The target is phosphopantetheine adenylyltransferase from Clostridia.

Target sequence: MRTLVYPGTFDPFTNGHLDIARRAAGLCDRLIVAVLTNYQKNPLFTLAERCAMVQACIDSEADRDKIKVIPYDGLLVNFMREKGAKAIVRGLRSESDFRFEAEMAAANRLLWPEFESILLSCRPDLAFTSSSIVREVAAYSGDISGMVPAQIQAVVRSKCCVRKGKLEGGRRG

Starting binder sequence: MSSLSSEEIEELLEEVLKKLRAMGFKDVTLEDLKKLLGDAKDFSIYIISPDKDPKNPGDAVIKRFDFYR

A model of the two together, with the target as the first chain:
């Protein structure tokens, strides 16, 4: 069984993330969408909410039986070794994303020399659907319907109606 | 920059396939890669692997495959 890990914060999961997951599922017997537990103190969505939103999107996919949604804490390489995966998959929206991913790959190779990365460019029409852009648009009650999968649009909209006070730059998911 | 022919696309996919199989993804087929690529007009795959040359411990080999149609 060949396992790929797709790590991210997914706060929230976006159409760009779903596109990458679909493409990555074709490369392996099992894709683990690994949701980082403690990526910042005040995420927009709790870990439980983020995992549930990813799962709701995956439940509608043809390859849903290949795809597992698993939270993780601590070092990515420890999680990967536990799951029997030595490669991750990530999406790229820009050249700065590539530089960041190359730097993270180098750091992970120091911890585990066999670490490998597969990076897939995002479709141009989905490149602007990052979690940070979704959070910003939602905070100003903007239209997110083209940015996140239909299964989670109501949940994302409901979060913005409860509170608009604090906008924080997020990590990319 | 000129777009790639169907023949050139298949040659690049064969190179990606060889690399993936060397990484242990041995059941991946050319058809799987064609599905991954889909109808994308501009798509890139990067594979970052450890450099196995003993003169370069800790270094990486970066392979980039650009599909522009």
């Amino acid at each position: 069984m060949r396992t790929l890990v797709y790590p991210g914060t997914f706060d929230p999961f976006t159409n760009g993330h779903l596109d990458i997951a679909r493409r990555a599922a074709g490369l392996c017997d099992r894709l683990i969408v690994a949701v980082l537990t403690n990526y910042q103190k005040n995420p927009l969505f709790t870990l439980a909410e983020r995992c549930a939103m990813v799962q709701a999107c995956i439940d509608s996919e043809a390859d849903r039986d290949k795809i597992k949604v698993i939270p993780y804490d601590g070092l990515l390489v420890n999680f990967m070794r536990e799951k029997g995966a030595k490669a991750i998959v990530r999406g790229l929206r820009s050249e700065s994303d590539f530089r960041f991913e190359a730097e993270m790959a180098a750091a992970n190779r120091l911890l585990w020399p066999e670490f490998e990365s597969i990076l897939l460019s995002c479709r141009p029409d989905l490149a602007f659907t990052s979690s940070s852009i979704v959070r910003e648009v939602a905070a100003y009650s903007g239209d997110i319907s083209g940015m996140v999968p239909a299964q989670i649009q109501a949940v994302v909209r409901s979060k913005c109606c409860v509170r608009k006070g604090k906008l924080e730059g997020g990590r990319r998911g | 920059m000129s777009s790639l022919s169907s023949e050139e696309i298949e040659e690049l996919l064969e190179e990606v396939l060889k690399k993936l199989r060397a990484m242990g993804f041995k059941d991946v087929t050319l058809e799987d890669l064609k599905k991954l690529l889909g109808d994308a007009k501009d798509f890139s795959i990067y594979i970052i692997s450890p450099d196995k040359d003993p003169k370069n411990p800790g270094d990486a080999v970066i392979k980039r495959f650009d599909f522009y149609r």

All structures here are computed, and every effect on binding is a prediction drawn from them rather than a measurement.

Round 1 makes the mutation A40->E, which is predicted to strengthen binding. This binder loop alanine has no steady contact with the target. The glutamate forms salt bridges with the target's R23 and R123 and also rests against R123, so the gain probably comes from placing an acid within reach of two arginines. The variant becomes the parent.

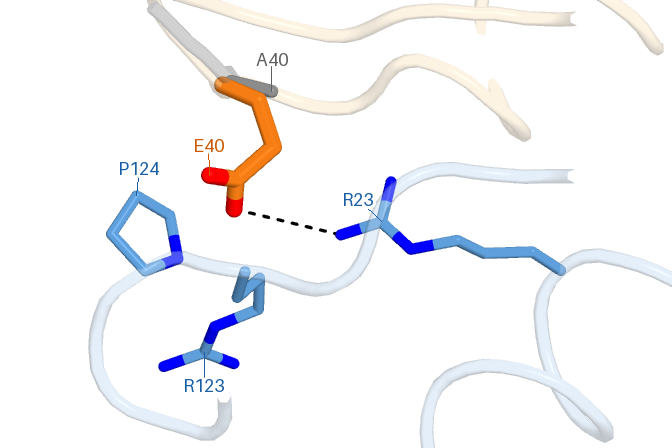
A40->E near target R23, R123 and P124, with the old side chain in gray, the new one in orange and target residues in blue. In every panel, a dashed line is a polar contact in that particular model; the text goes by what most predictions agree on, which may be fewer bonds.

Round 2 tries S44->T, and computed binding goes down sharply. In the parent, S44 lies on the binder's first strand and hydrogen-bonds through its backbone to target S121. The variant has no reliable placement on the target. Threonine keeps the hydroxyl and normally suits a strand, so the contacts do not explain the loss, though the site may lack room for more than serine. S44 stays.

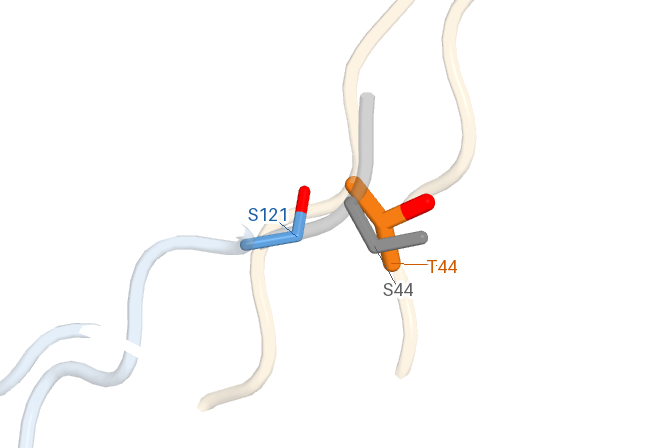
S44->T beside target S121.

In round 3, L20->P + D32->N + L33->F is much less likely to bind, by the model. All three sit in binder helices and only graze the target: L20 at L27 and I118, D32 at G26, and L33 at L27. The model cannot dock the variant with confidence. Proline in the first helix could disrupt the fold, but the other two mutations may contribute. None is kept.

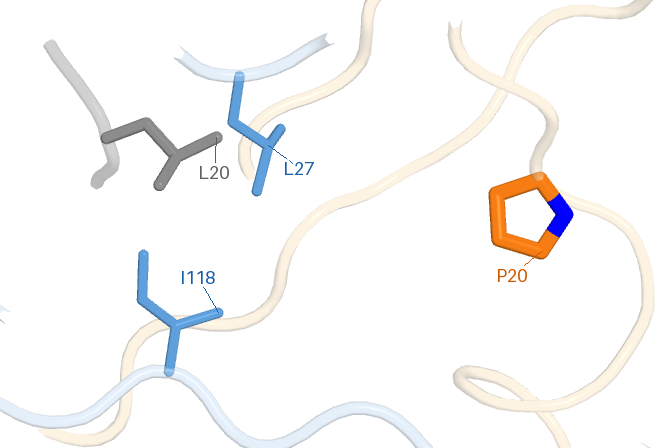
L20->P overlaid on the parent's pose, with target L27 and I118.

Round 4, D32->K + Y46->R + I48->K, is predicted to bind far worse and yields no dependable complex. The parent's Y46 lies against target L92, F98 and L119, and its I48 against A102, A105 and S117. Their backbones pair with target L119 and S117, respectively. Driving two positive charges into this largely nonpolar surface is a plausible cause, although the charge reversal at binder position 32 comes with them. The parent stands.

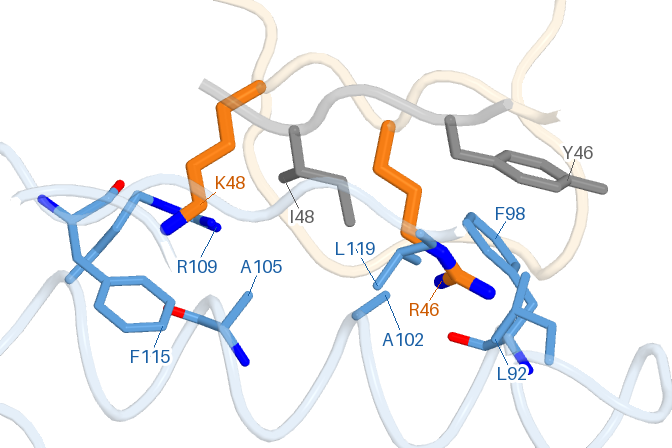
I48->K and Y46->R superimposed on the parent's pose, facing target L92, F98, A102, A105, R109 and L119.

Round 5 combines L20->E + D27->E + S49->N, with a large drop in computed binding. The mutations put a charge at a helix position skimming target L27 and I118, lengthen a loop acid already close to target D29, and replace the strand serine that hydrogen-bonds to target E116. With no convincing pose to inspect, these possible costs cannot be separated. The set is discarded.

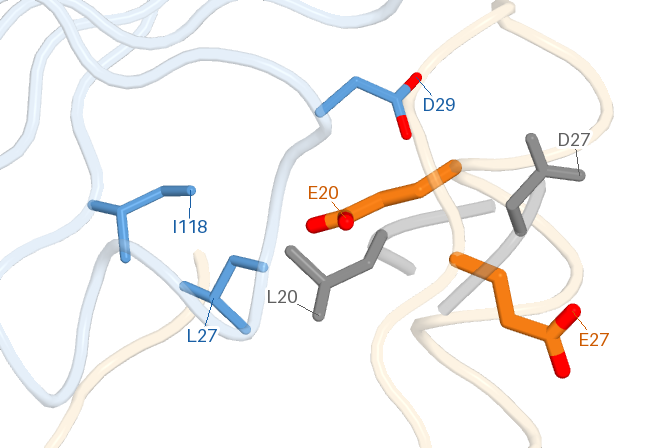
L20->E and D27->E laid over the parent's pose, near target L27, D29 and I118.

Round 6 tests L36->Y alone, and it is predicted to weaken binding greatly. From the binder's second helix, L36 nestles against target R23 and L27 and makes a backbone hydrogen bond to R23. With tyrosine, the model finds no arrangement it trusts. The likely reading is that an aromatic ring fits poorly against this target helix, and the parent keeps its leucine.

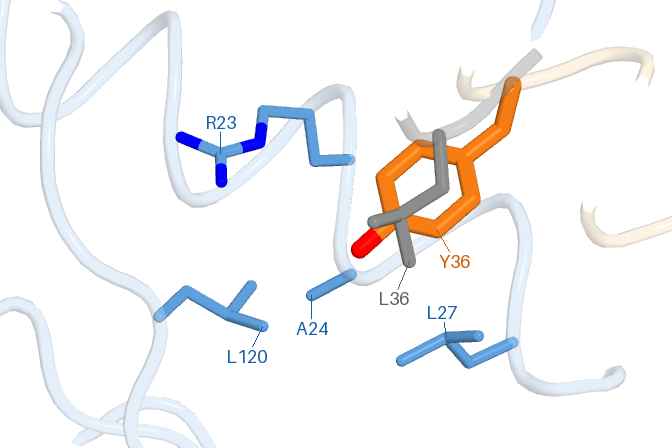
L36->Y with target R23, A24, L27 and L120.

With M23->I in round 7, the binder is far less likely to bind, by the model, and its position on the target becomes uncertain. The parent's M23, in the first helix, lies across target E116 and I118. Isoleucine is also hydrophobic, but it is shorter and branches next to the backbone. The contact may therefore depend on methionine's reach and flexibility. M23 is retained.

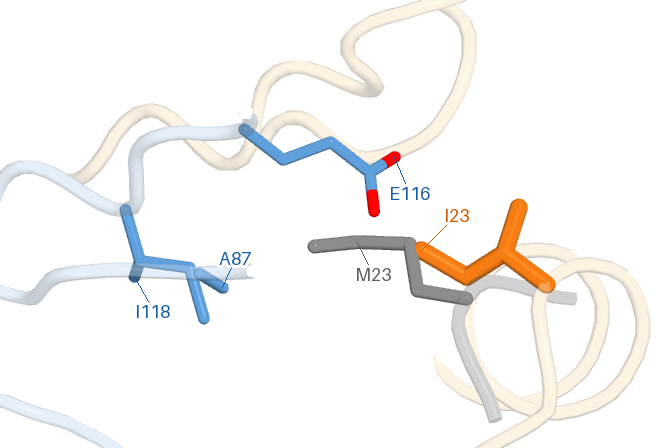
M23->I placed on the parent's pose, by target A87, E116 and I118.

Round 8 brings L36->V + I47->L + P50->A, and predicted binding is essentially unchanged. V36 preserves the leucine's contacts with target R23 and L27. On the first strand, I47 only brushes target S117, whereas L47 settles against I118. A50 holds proline's contacts with target E114 and E116 and adds a backbone hydrogen bond to E116.

Elsewhere, binder F25 picks up target I118 as binder M23 loses it, and binder S49 loses its hydrogen bond and packing with target E116. Gains and losses appear to cancel, and the parent is not replaced.

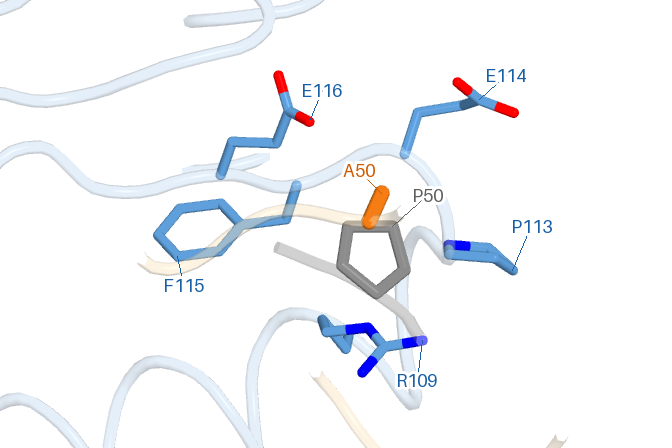
P50->A alongside target R109, P113, E114, F115 and E116.

Round 9 introduces F43->Y + Y46->I + A60->Q, which is predicted to bind better. On the first strand, Y43 keeps phenylalanine's packing against target R23 and L120, also meets S121, and hydrogen-bonds to the S121 backbone. I46 keeps tyrosine's contacts with target L92, F98 and L119, including the backbone pairing, so that patch does not seem to require a ring. On the second strand, A60 merely leans on target R109. Q60 packs against both A106 and R109 and hydrogen-bonds to R109 and to the backbones of A102 and A106.

Binder L36 also gains target L120 and binder P50 gains R109, while binder E40 gives up its salt bridge to R123. The added hydrogen bonds may account for the gain, but no mutation is tested alone. All three pass into the new parent.

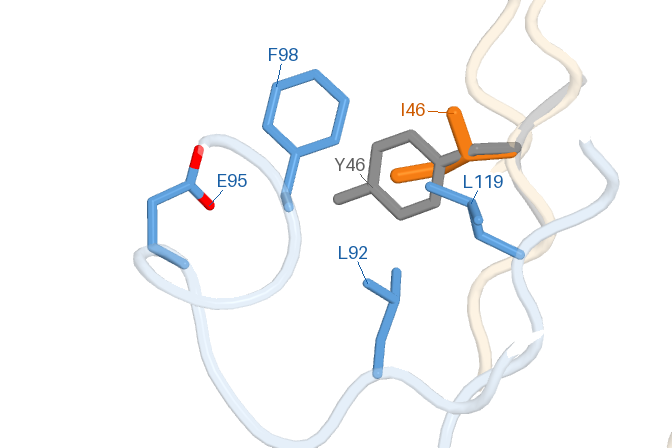
Y46->I among target L92, E95, F98 and L119.

For round 10, F25->R + L33->V + I46->V, computed binding falls steeply and no credible pose emerges. In the parent, the loop residue F25 covers target R2, L4 and A87. Arginine there would set a positive charge beside R2 and take a hydrophobic ring away from L4 and A87. The two valines also trim nonpolar bulk, at position 46 directly over target L92, F98 and L119, so the cause may be shared. The parent is unchanged.

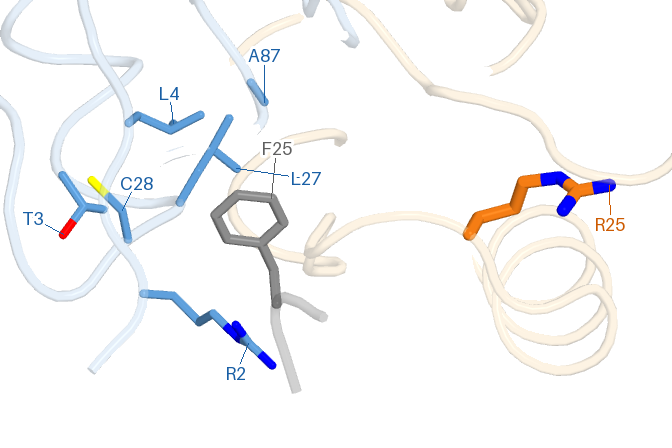
F25->R mapped onto the parent's pose, with target R2, T3, L4, L27, C28 and A87.

In round 11, V28->F + L37->Q + P50->H is predicted to weaken binding severely. The binder's loop residue V28 touches target L27, its helical L37 just reaches R23, and its P50 tucks against R109, E114 and E116. The variant cannot be placed reliably. Larger rings at 28 and 50 may crowd sites where small side chains fit, and glutamine at 37 could loosen the binder's own packing. None carries forward.

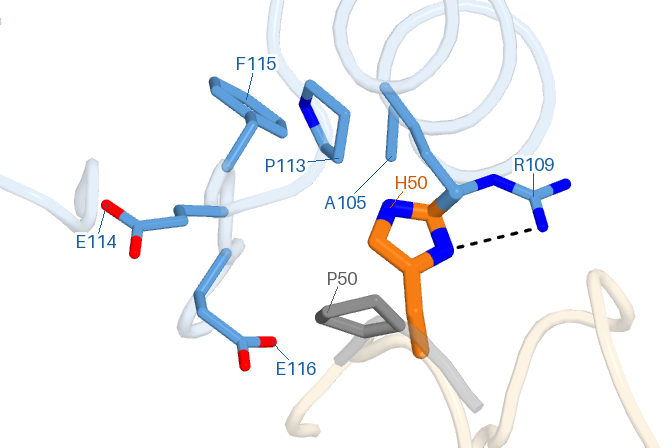
P50->H next to target A105, R109, P113, E114, F115 and E116.

Round 12 makes L33->F + Y43->R + S44->D, leaving a design much less likely to bind, by the model, with no well-defined complex. Arginine replaces the ring that lies on target R23 and L120, putting like charges together. Aspartate alters the serine paired with target S121, where threonine is already unfavorable. L33->F, near target L27, appears in a second losing set but again has company. The variant is dropped.

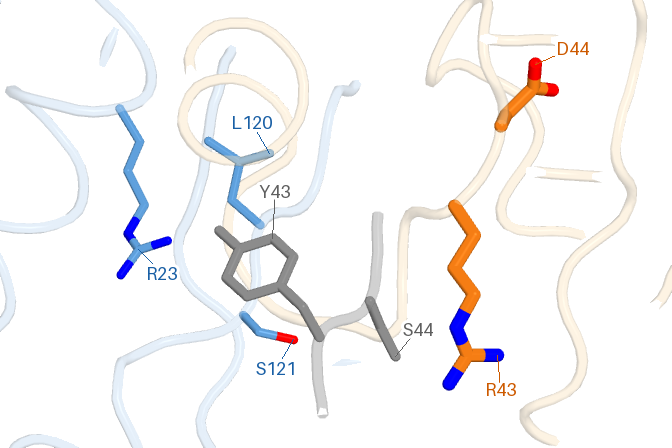
Y43->R and S44->D overlaid on the parent's pose, with target R23, L120 and S121.

Computed binding for round 13, L36->P + L37->F + I45->P, goes far down, and the docking is unresolved. The parent's L36 contacts target R23, L27 and L120, its L37 skims R23, and its I45 packs against L120. Proline lacks a backbone NH and tends to distort helices and strands, so the second helix and first strand may both suffer. The part played by F37 is unknown, and the parent remains.

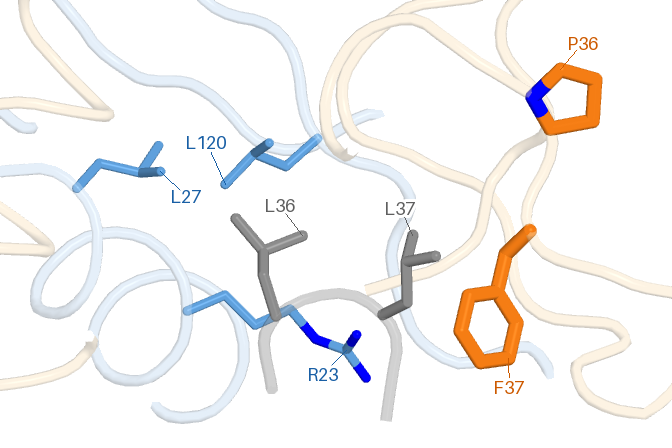
L36->P and L37->F superimposed on the parent's pose, near target R23, L27 and L120.

Round 14, F25->W + L37->M + D59->E, is predicted to bind much worse. The mutations look conservative, yet the model settles on no trustworthy pose. Tryptophan may be too large for the spot on target R2, L4 and A87. The parent's L37 has only a marginal contact with target R23, and its loop residue D59 makes a backbone hydrogen bond to R109, which glutamate could in principle keep. The contacts do not single out a cause, and the set is rejected.

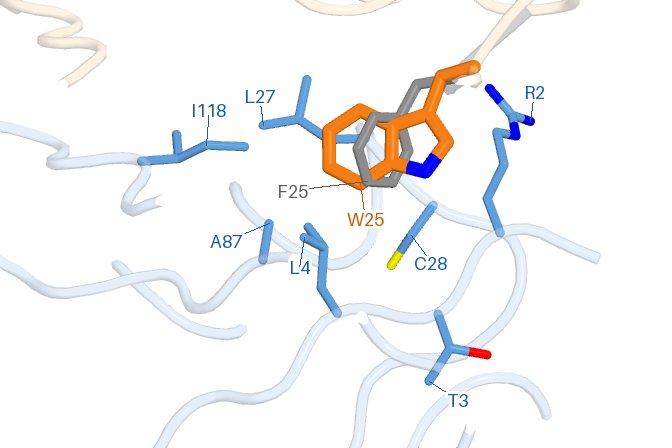
F25->W with target R2, T3, L4, L27, C28, A87 and I118.

In round 15, L20->M + M23->I + I48->V makes the design far less likely to bind, by the model, and leaves its placement in doubt. M23->I, over target E116 and I118, produces such a loss by itself in round 7 and may suffice here. Little can thus be inferred about methionine at the peripheral position 20, or about valine's shorter reach toward target A102 and A105. The parent is kept.

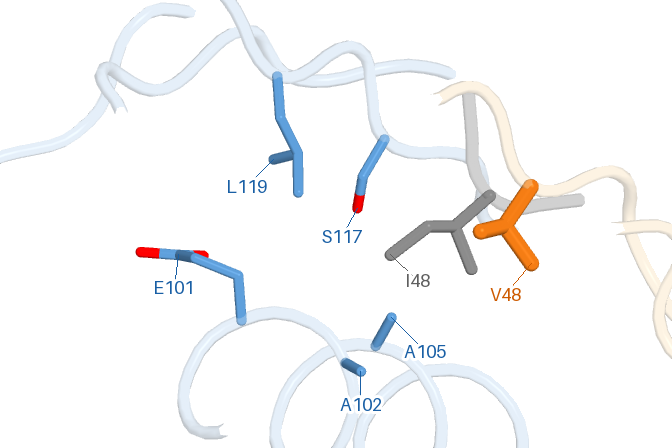
I48->V laid over the parent's pose, facing target E101, A102, A105, S117 and L119.

Round 16 tries L36->F, which is predicted to weaken binding by a wide margin. Phenylalanine retains the contacts with target R23, L27 and L120 and the backbone hydrogen bond to R23. Binder F25 gains target C28, while binder I46 loses L92. These small shifts hardly explain so large a drop, but the tyrosine result and the tolerance of valine in round 8 suggest that the site prefers a compact aliphatic side chain. L36 stays.

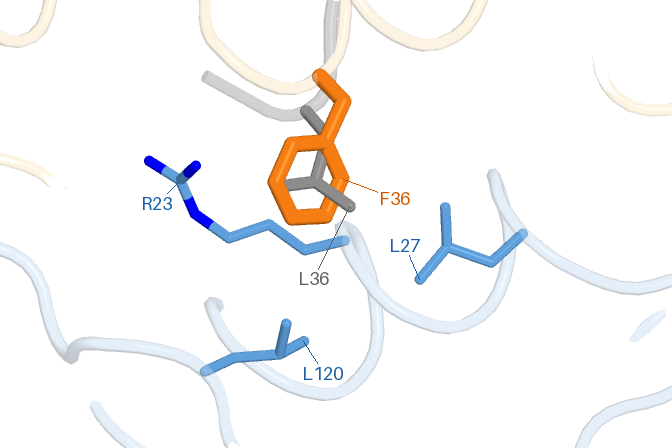
L36->F against target R23, L27 and L120.

The best design is the parent from round 9, carrying A40->E + F43->Y + Y46->I + A60->Q. It is predicted to bind far better than the starting binder, with a confidently modeled interface.

Final binder sequence: MSSLSSEEIEELLEEVLKKLRAMGFKDVTLEDLKKLLGDEKDYSIIIISPDKDPKNPGDQVIKRFDFYR

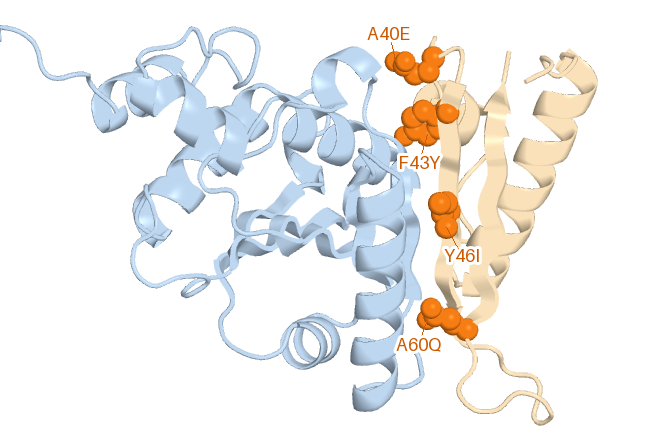
The whole final complex, with the target in pale blue, the binder in pale orange and side chains that differ from the start as orange spheres.

The predictions favor a binder whose first strand pairs with the target's, joining binder 44, 46 and 48 to target S121, L119 and S117. Along that strand they favor serine at 44, an aromatic ring at 43, and nonpolar side chains at 45, 46 and 48, covering target L120, the L92/F98/L119 patch and A102/A105, respectively. Beside it, they favor methionine at binder 23 over target E116 and I118, phenylalanine at 25 over R2, L4 and A87, and leucine or perhaps valine at 36 against R23 and L27.

Polar contacts complete the modeled interface. An acid at binder 40, paired with target R23, is the one gain traced to a single mutation. Tyrosine at 43 and glutamine at 60, hydrogen-bonding to target S121 and the A102–R109 helix, are favored as part of a set with I46. Binder R64 also forms a salt bridge with target E95, though it is never varied.

The clearest things to avoid, by the model, are aromatic rings at binder 36, isoleucine at 23 and threonine at 44. Combined mutations also argue, less firmly, against positive charges at 25, 43, 46 and 48, larger rings at 25, 28 and 50, and new prolines in the binder's helices or the middle of its pairing strand.